The target is a short subunit dehydrogenase: MSQGHFIITGTSRGIGRRLAELLLERGDYVHGISRGPVGELERYERYLHKRFDLSEVDELKPLLDDIVGRIDTADTNMVCLINNAAVLEPLKHAEHCSAKELNRSLQTSLLAPMVLSSRFLKLTESFTARRKIINISSGSGTSPIPGMSAYCSAKAGINMFTRCIGME

The starting nanobody, numbered sequentially along its chain, is: QLQLVESGGGLVQPGGSLRLSCEASGFTLSGNEVYWYRQAPGKQRELVAFIEGDYEIAYADSVKGRFTISRDNAKNTVYLQMNSLRPEDTAIYYCVTLLLIGGGWVQYWGKGTPVTVSS

The two are predicted to dock like this:
């Protein structure tokens, strides 16, 4: 009867929505974070949605404080952060990327997962439940892809970050 | 024998449409990252469209709203639907995937399919 709570970024579409659906069908709670509206996940009683732009880095800690504060630790056997959201753009050769595009890409795809992971670990340090952080990556984090330098850089960065905190 | 084969290129008038196919044999494309690149004469290769699995899709700004990438896992094929074609879309179009070989990710390229947009 123990329940899992899964905090997932990027639940409005793609892999994040599919992961949310699978966990909800299993009877777990899903706390979704995305810019888009709740959509089809609204039908699940155990789905809680936060519309949020992950590039708003100063608001990431308050966001996670609110989400984790809603978790009833007495009935919880697992708390998991899944950093899935990413920005694929800019899709350009490096000399055509603006600083604004690069900043948004790195804020959303690299900095936000790092800040959320840091705050998650702090907020849950006293929990008796199992705790996991899963950072969704791709082959482009290890194999350079022309025209995707920002995305590849963010995925390589999150791969290294994951390895570092895994040793702690 | 691993192969990526592009097809569907040809000559088309401005404003016309073409549908490119990238069919894999010897391995499964489903779930893999697939990229469409193009290279015009005298120009660098540029990324046009990206799909990972059935869910993650992105386009270069120059083709947004005109091109649509999709996949058919039953046919082991990724498509690029190109609408409202312009002379600047003239290029050789390549599909590319990442394969895990020998513990490392390797880029695997098709031979390309030429597209000419001309009156």
């Amino acid at each position: 009867m123990s329940q899992g709570h899964f905090i997932i970024t990027g639940t409005s579409r793609g892999i994040g929505r599919r992961l949310a659906e699978l966990l909800l069908e299993r009877g777990d709670y899903v706390h979704g974070i995305s810019r888009g509206p709740v959509g089809e996940l609204e039908r699940y009683e155990r789905y809680l949605h936060k519309r949020f732009d992950l590039s708003e880095v100063d608001e990431l800690k308050p966001l996670l404080d609110d989400i984790v504060g809603r978790i009833d630790t007495a009935d919880t056997n697992m708390v998991c952060l899944i950093n899935n959201a990413a920005v694929l753009e800019p899709l350009k050769h490096a000399e055509h990327c603006s600083a604004k595009e690069l900043n948004r890409s790195l804020q959303t795809s690299l900095l936000a997962p790092m800040v959320l992971s840091s705050r998650f670990l702090k907020l849950t340090e006293s929990f008796t439940a199992r705790r996991k952080i899963i950072n969704i990556s791709s082959g482009s984090g290890t194999s350079p892809i022309p025209g995707m330098s920002a995305y590849c850089s963010a995925k390589a960065g999150i791969n290294m970050f994951t390895r570092c905190i895994g040793m702690e | 024998q691993l192969q990526l084969v592009e097809s569907g290129g040809g000559l088309v008038q401005p404003g016309g449409s073409l549908r490119l196919s990238c069919e894999a044999s010897g391995f499964t494309l489903s779930g893999n990252e697939v990229y469409w690149y193009r290279q015009a004469p005298g120009k660098q290769r540029e990324l046009v469209a990206f799909i990972e699995g059935d869910y993650e899709i992105a386009y270069a700004d120059s083709v947004k709203g005109r091109f649509t990438i999709s996949r058919d896992n039953a046919k082991n094929t990724v498509y690029l639907q190109m609408n409202s074609l312009r002379p600047e879309d003239t290029a050789i179009y390549y599909c590319v995937t990442l394969l895990l070989i020998g513990g490392g990710w390797v880029q695997y390229w098709g031979k390309g399919t030429p597209v000419t947009v001309s009156s």

All structures and effects on binding are computed predictions, untested by experiment.

The first mutant, E52N with Y55D in CDR2, is far more likely to bind than the start, by the model. The starting nanobody cannot be placed reliably, whereas this one settles with N52 grazing the target's L88 and Y151 and D55 making no lasting contact. Such sparse contacts do not explain the gain, but this becomes the running best.

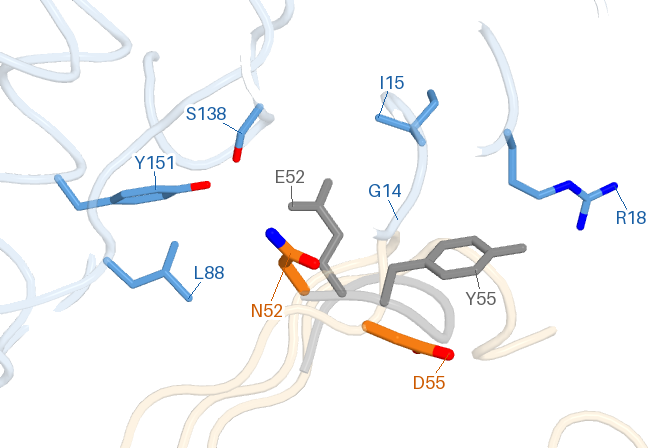
Y55D and E52N near target G14, L88 and Y151, with old side chains gray, new ones orange and target residues blue. These views use one predicted model apiece and draw its polar contacts as dashes; the text counts only contacts that most of the models share.

Adding Y35F, D55I and Y59G is predicted to be very harmful. In the running best, Y35 lies against the target's I145 and M148, and Y59 brushes its L91. The mutant, which gives up a hydroxyl, a charge and a ring, has no dependable placement.

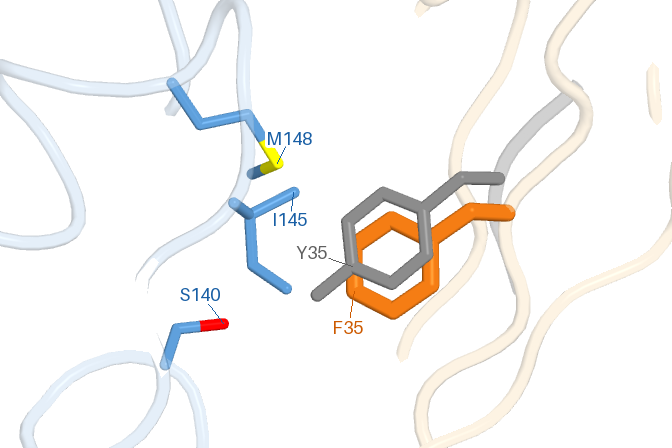
Y35F beside target S140, I145 and M148.

With D54S, E56D and I57T, the model finds binding more likely, and all three are kept. S54 preserves the contacts with target G14 and I15, including a hydrogen bond to the I15 backbone, and T57 stays at the edge of target L88. D56 rests on target R13 and L88 as the glutamate did, but adds a salt bridge to R13, a plausible contributor to the gain.

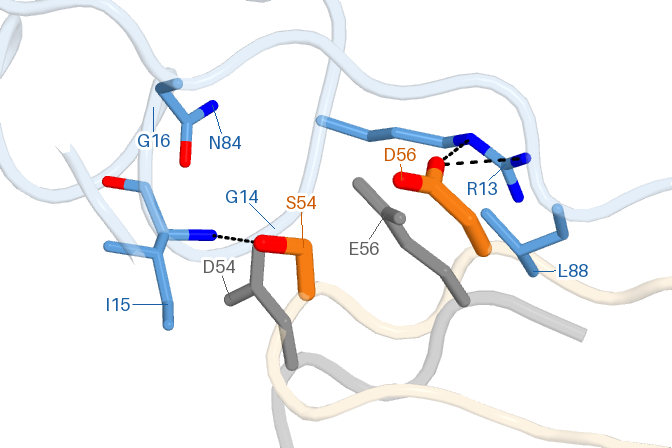
D54S and E56D with target R13, G14, I15 and L88.

E33D, S54I and Y59F are predicted to be harmful together. E33 hydrogen-bonds to the target's S138 and Y151, while aspartate, one methylene shorter, only skims its S138 and S140. I54 still meets target I15 but loses the hydrogen bond, and F59 remains peripheral. The missing polar contacts probably account for the cost.

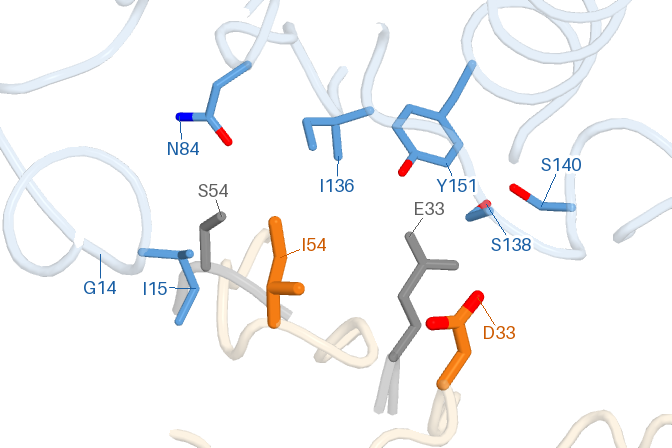
S54I and E33D among target I15, S138, S140 and Y151.

The mutant carrying D56Y, T57I and W105P is much less likely to bind, by the model. Y56 keeps target L88 but loses the R13 salt bridge, perhaps the main cost, and I57 changes little. P105 touches target T142 and S143 as well as the G139 that tryptophan covered. Elsewhere, S54 gains a hydrogen bond to target N84 but leaves G14, and the binder's L47 parts from target G147.

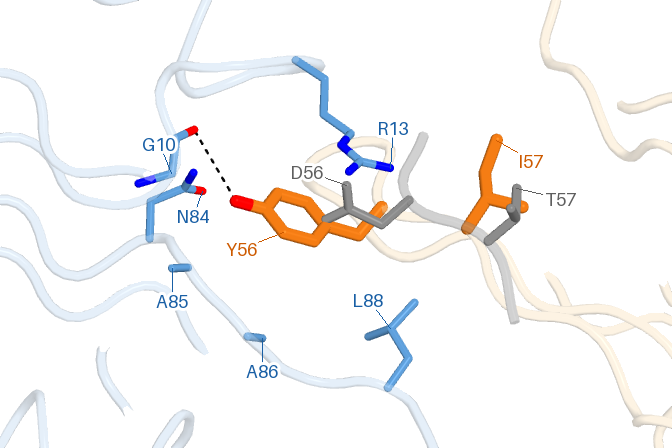
D56Y and T57I near target R13, N84 and L88.

Combining E33Y, D55N and A58R is predicted to do great harm, and leaves the binding mode uncertain. Tyrosine replaces the carboxylate that bonded to target S138 and Y151. A58 sits snugly against target L88, E89 and L91, where there may be no room for arginine.

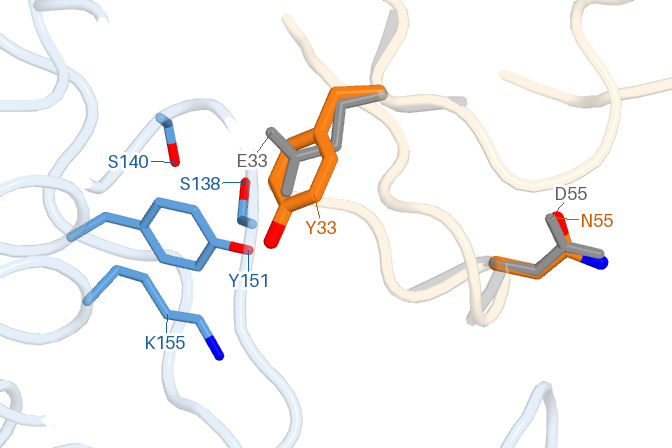
E33Y and D55N laid onto the earlier pose, with target S138, S140 and Y151.

Y35W, S54V and W105N make binding less likely in the model. W35 holds target I145 but loses M148, and V54 touches target I15 without serine's hydrogen bond. N105 does hydrogen-bond to target T142 and the G139 backbone, but apparently cannot compensate, as the binder's F50 and Q107 also lose target Y151 and I145, respectively.

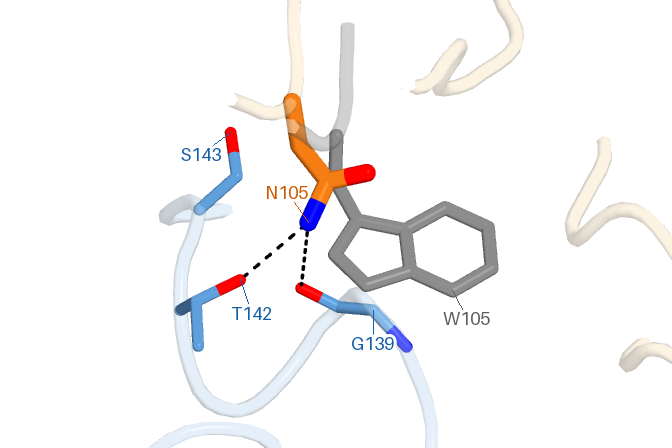
W105N beside target G139, T142 and S143.

The prediction for E33L, G53F and W105Q is strongly harmful, with no trustworthy complex. Leucine cannot reproduce E33's hydrogen bonds, and glutamine removes the ring lying over target G139. G53 has no stable contact, though a bulky replacement might distort CDR2.

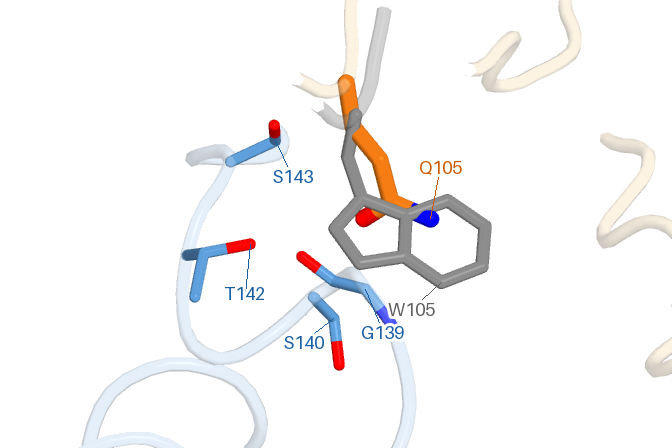
W105Q with target G139, S140, T142 and S143.

N52E, S54D and D56E restore three starting residues and are predicted to be harmful. Locally things look reasonable: E52 hydrogen-bonds to target Y151, D54 keeps the bond to target I15, and E56 bridges to target R13, though it leaves L88. However, the binder's E33 and F50 both lose Y151, and its L47 loses target G147. E52 may be competing with E33 for the same hydroxyl.

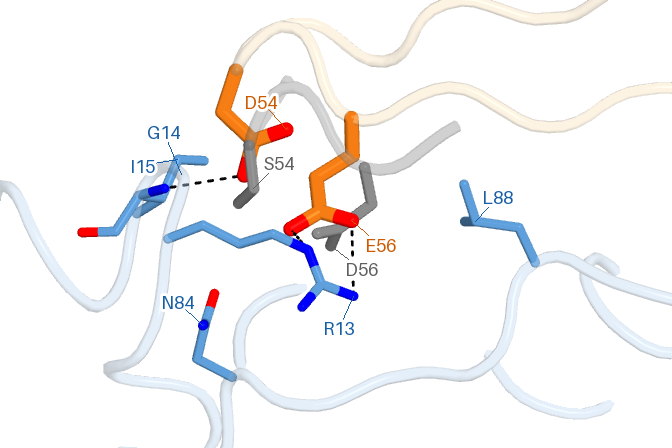
S54D and D56E near target R13, G14, I15 and L88.

After N52G, G53L and A58G, modeled binding is far less likely, and the nanobody has no clear position. The new glycines remove light contacts with target L88 and Y151 and the methyl nestled against target L88, E89 and L91. They may also loosen the loop.

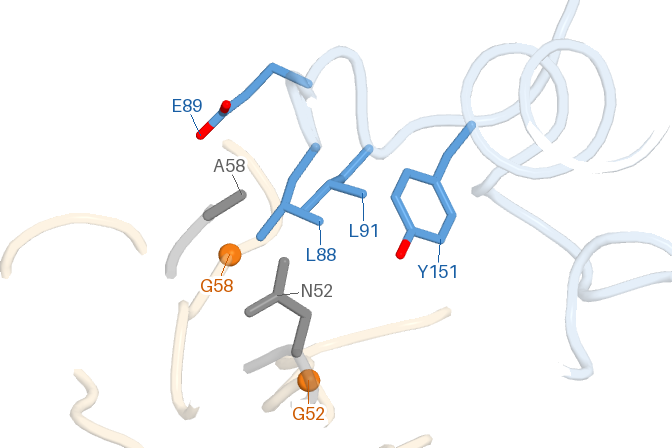
A58G and N52G with target L88, E89, L91 and Y151.

In CDR3, I101L, G102R and Q107P are predicted to be helpful and join the running best. Positions 101 and 102 have no persistent target contact before or after. Q107 hydrogen-bonded to the backbone of target P144 and leaned on I145, whereas proline only grazes target S143, so the contacts leave this gain unexplained.

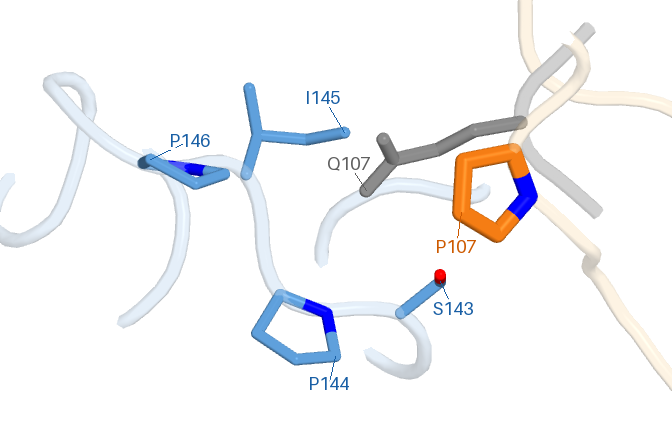
Q107P beside target S143, P144, I145 and P146.

Pairing E33W with D56M makes binding much less likely, by the model, and no convincing complex forms. The hydrogen bonds to target S138 and Y151 and the salt bridge to target R13 all relied on carboxylates, which these hydrophobic residues presumably cannot replace.

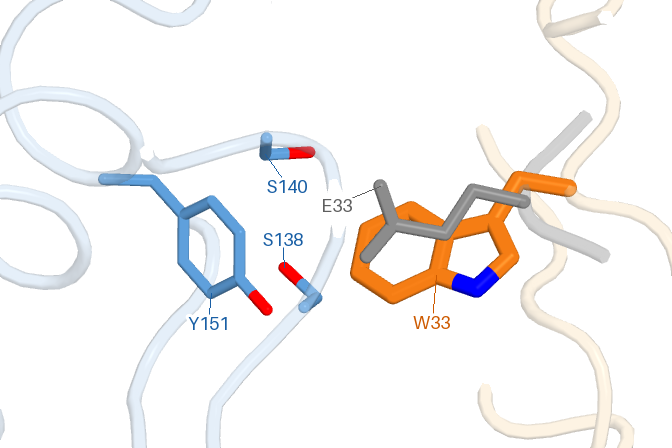
E33W near target S138, S140 and Y151.

N52P with Y59R raises the modeled likelihood of binding, and both are carried forward. Proline sits firmly against target L88, where asparagine only brushed L88 and Y151, while R59 touches target L91 as lightly as tyrosine did. Better nonpolar contact and a stiffer CDR2 could explain the gain, though neither mutation is tested alone.

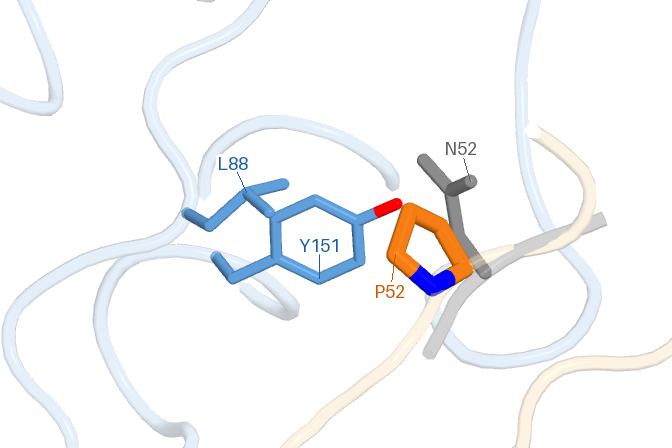
N52P beside target L88 and Y151.

E33I and F50Y together are predicted to be very harmful, leaving the pose unresolved. E33 now hydrogen-bonds to target S138, S140 and Y151, which an isoleucine side chain cannot do. F50 fits against target L88, M148 and Y151, where an added hydroxyl may be hard to accommodate.

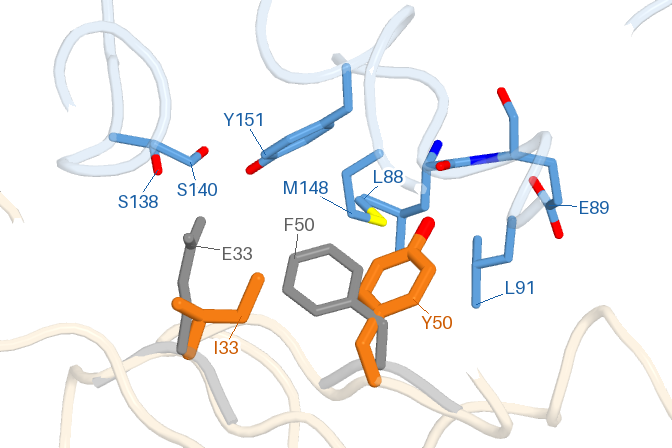
F50Y and E33I laid onto the earlier pose, with target L88, S138, M148 and Y151.

The model rates A58S with L98S far less likely to bind and cannot place it securely. A58 contacts target L88, E89 and L91, and L98 covers target G139, S140 and I145. Serines probably weaken both patches by adding polarity and, at 98, removing bulk.

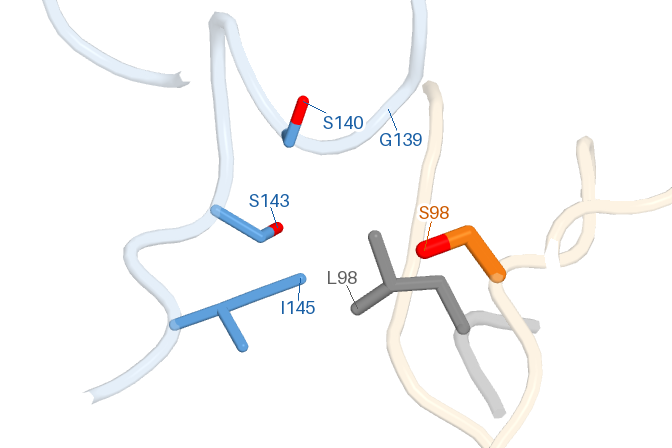
L98S among target G139, S140, S143 and I145.

For E33H and T57Q, the predicted harm is large, again without a reliable pose. T57 only skims target L88, so suspicion falls on histidine, a poor mimic of the glutamate that accepts hydrogen bonds from target S138, S140 and Y151.

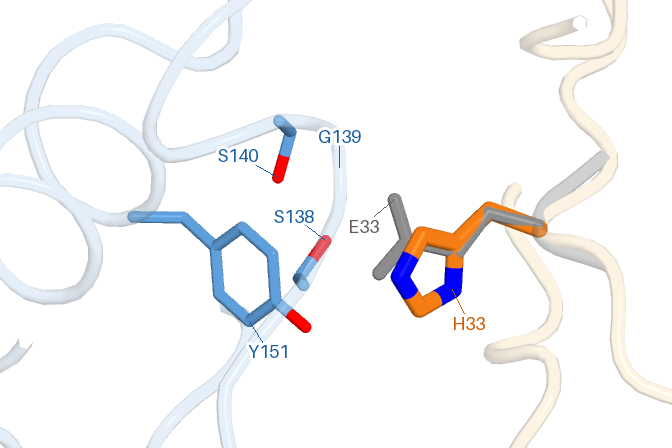
E33H laid onto the earlier pose, near target S138, S140 and Y151.

D55Y, D56I and A58Y leave the nanobody much less likely to bind, by the model, and its orientation undefined. D55 by now hydrogen-bonds to the backbone of target G14, and D56 pairs with target R13. Both acids go, and tyrosine at 58 may crowd target L88, E89 and L91.

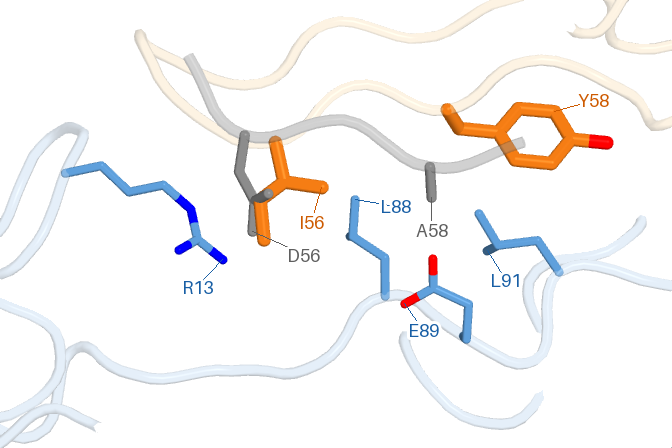
A58Y and D56I with target R13, L88, E89 and L91.

Y35S, W105S and V106S are predicted to be highly harmful. S35 hardly reaches target I145 and M148, which tyrosine covered. S105 loses tryptophan's contact with target G139 and its main-chain hydrogen bond to target S143, merely brushing T142 and S143, while S106 loses a faint contact with S143. S54 picks up target I15, but the lost aromatic surface seems to matter more.

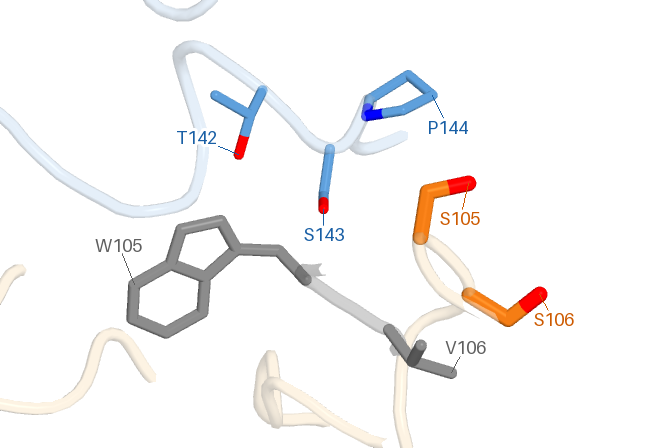
W105S and V106S near target T142, S143 and P144, with the old binder laid onto the new pose.

The best design overall carries E52P, D54S, Y55D, E56D, I57T, Y59R, I101L, G102R and Q107P. It has a confidently modeled interface and is predicted to be far more likely to bind than the start: QLQLVESGGGLVQPGGSLRLSCEASGFTLSGNEVYWYRQAPGKQRELVAFIPGSDDTARADSVKGRFTISRDNAKNTVYLQMNSLRPEDTAIYYCVTLLLLRGGWVPYWGKGTPVTVSS

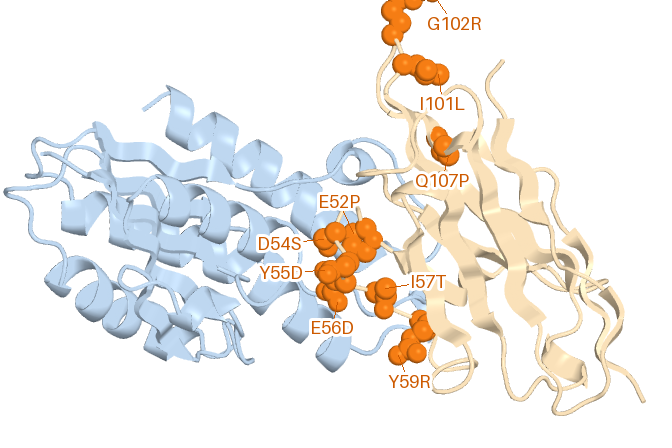
The final complex, with the target pale blue, the binder pale orange and side chains that differ from the start as orange spheres.

For this target, the predictions favor well-placed acids around a hydrophobic center, although mutations always come in groups, so each preference is an inference. Position 33 wants glutamate to reach target S138, S140 and Y151; every mutant replacing it fares worse. Aspartates suit 56, opposite target R13, and 55, by the backbone of target G14, with a small polar residue at 54.

The favored nonpolar contacts are F50, P52 and a small A58 around target L88, Y35 and L98 on target I145, and W105 over target G139. The framework, never varied, adds Y37 on target P146, L47 on target L91, G147 and M148, Q44 and R45 at target H93, and D61 paired with target K92, though close to the like charge of E101. The predictions argue against glutamate at 52, hydrophobic residues at 54 to 56, replacing alanine at 58, and shrinking the side chains at 35, 98 and 105.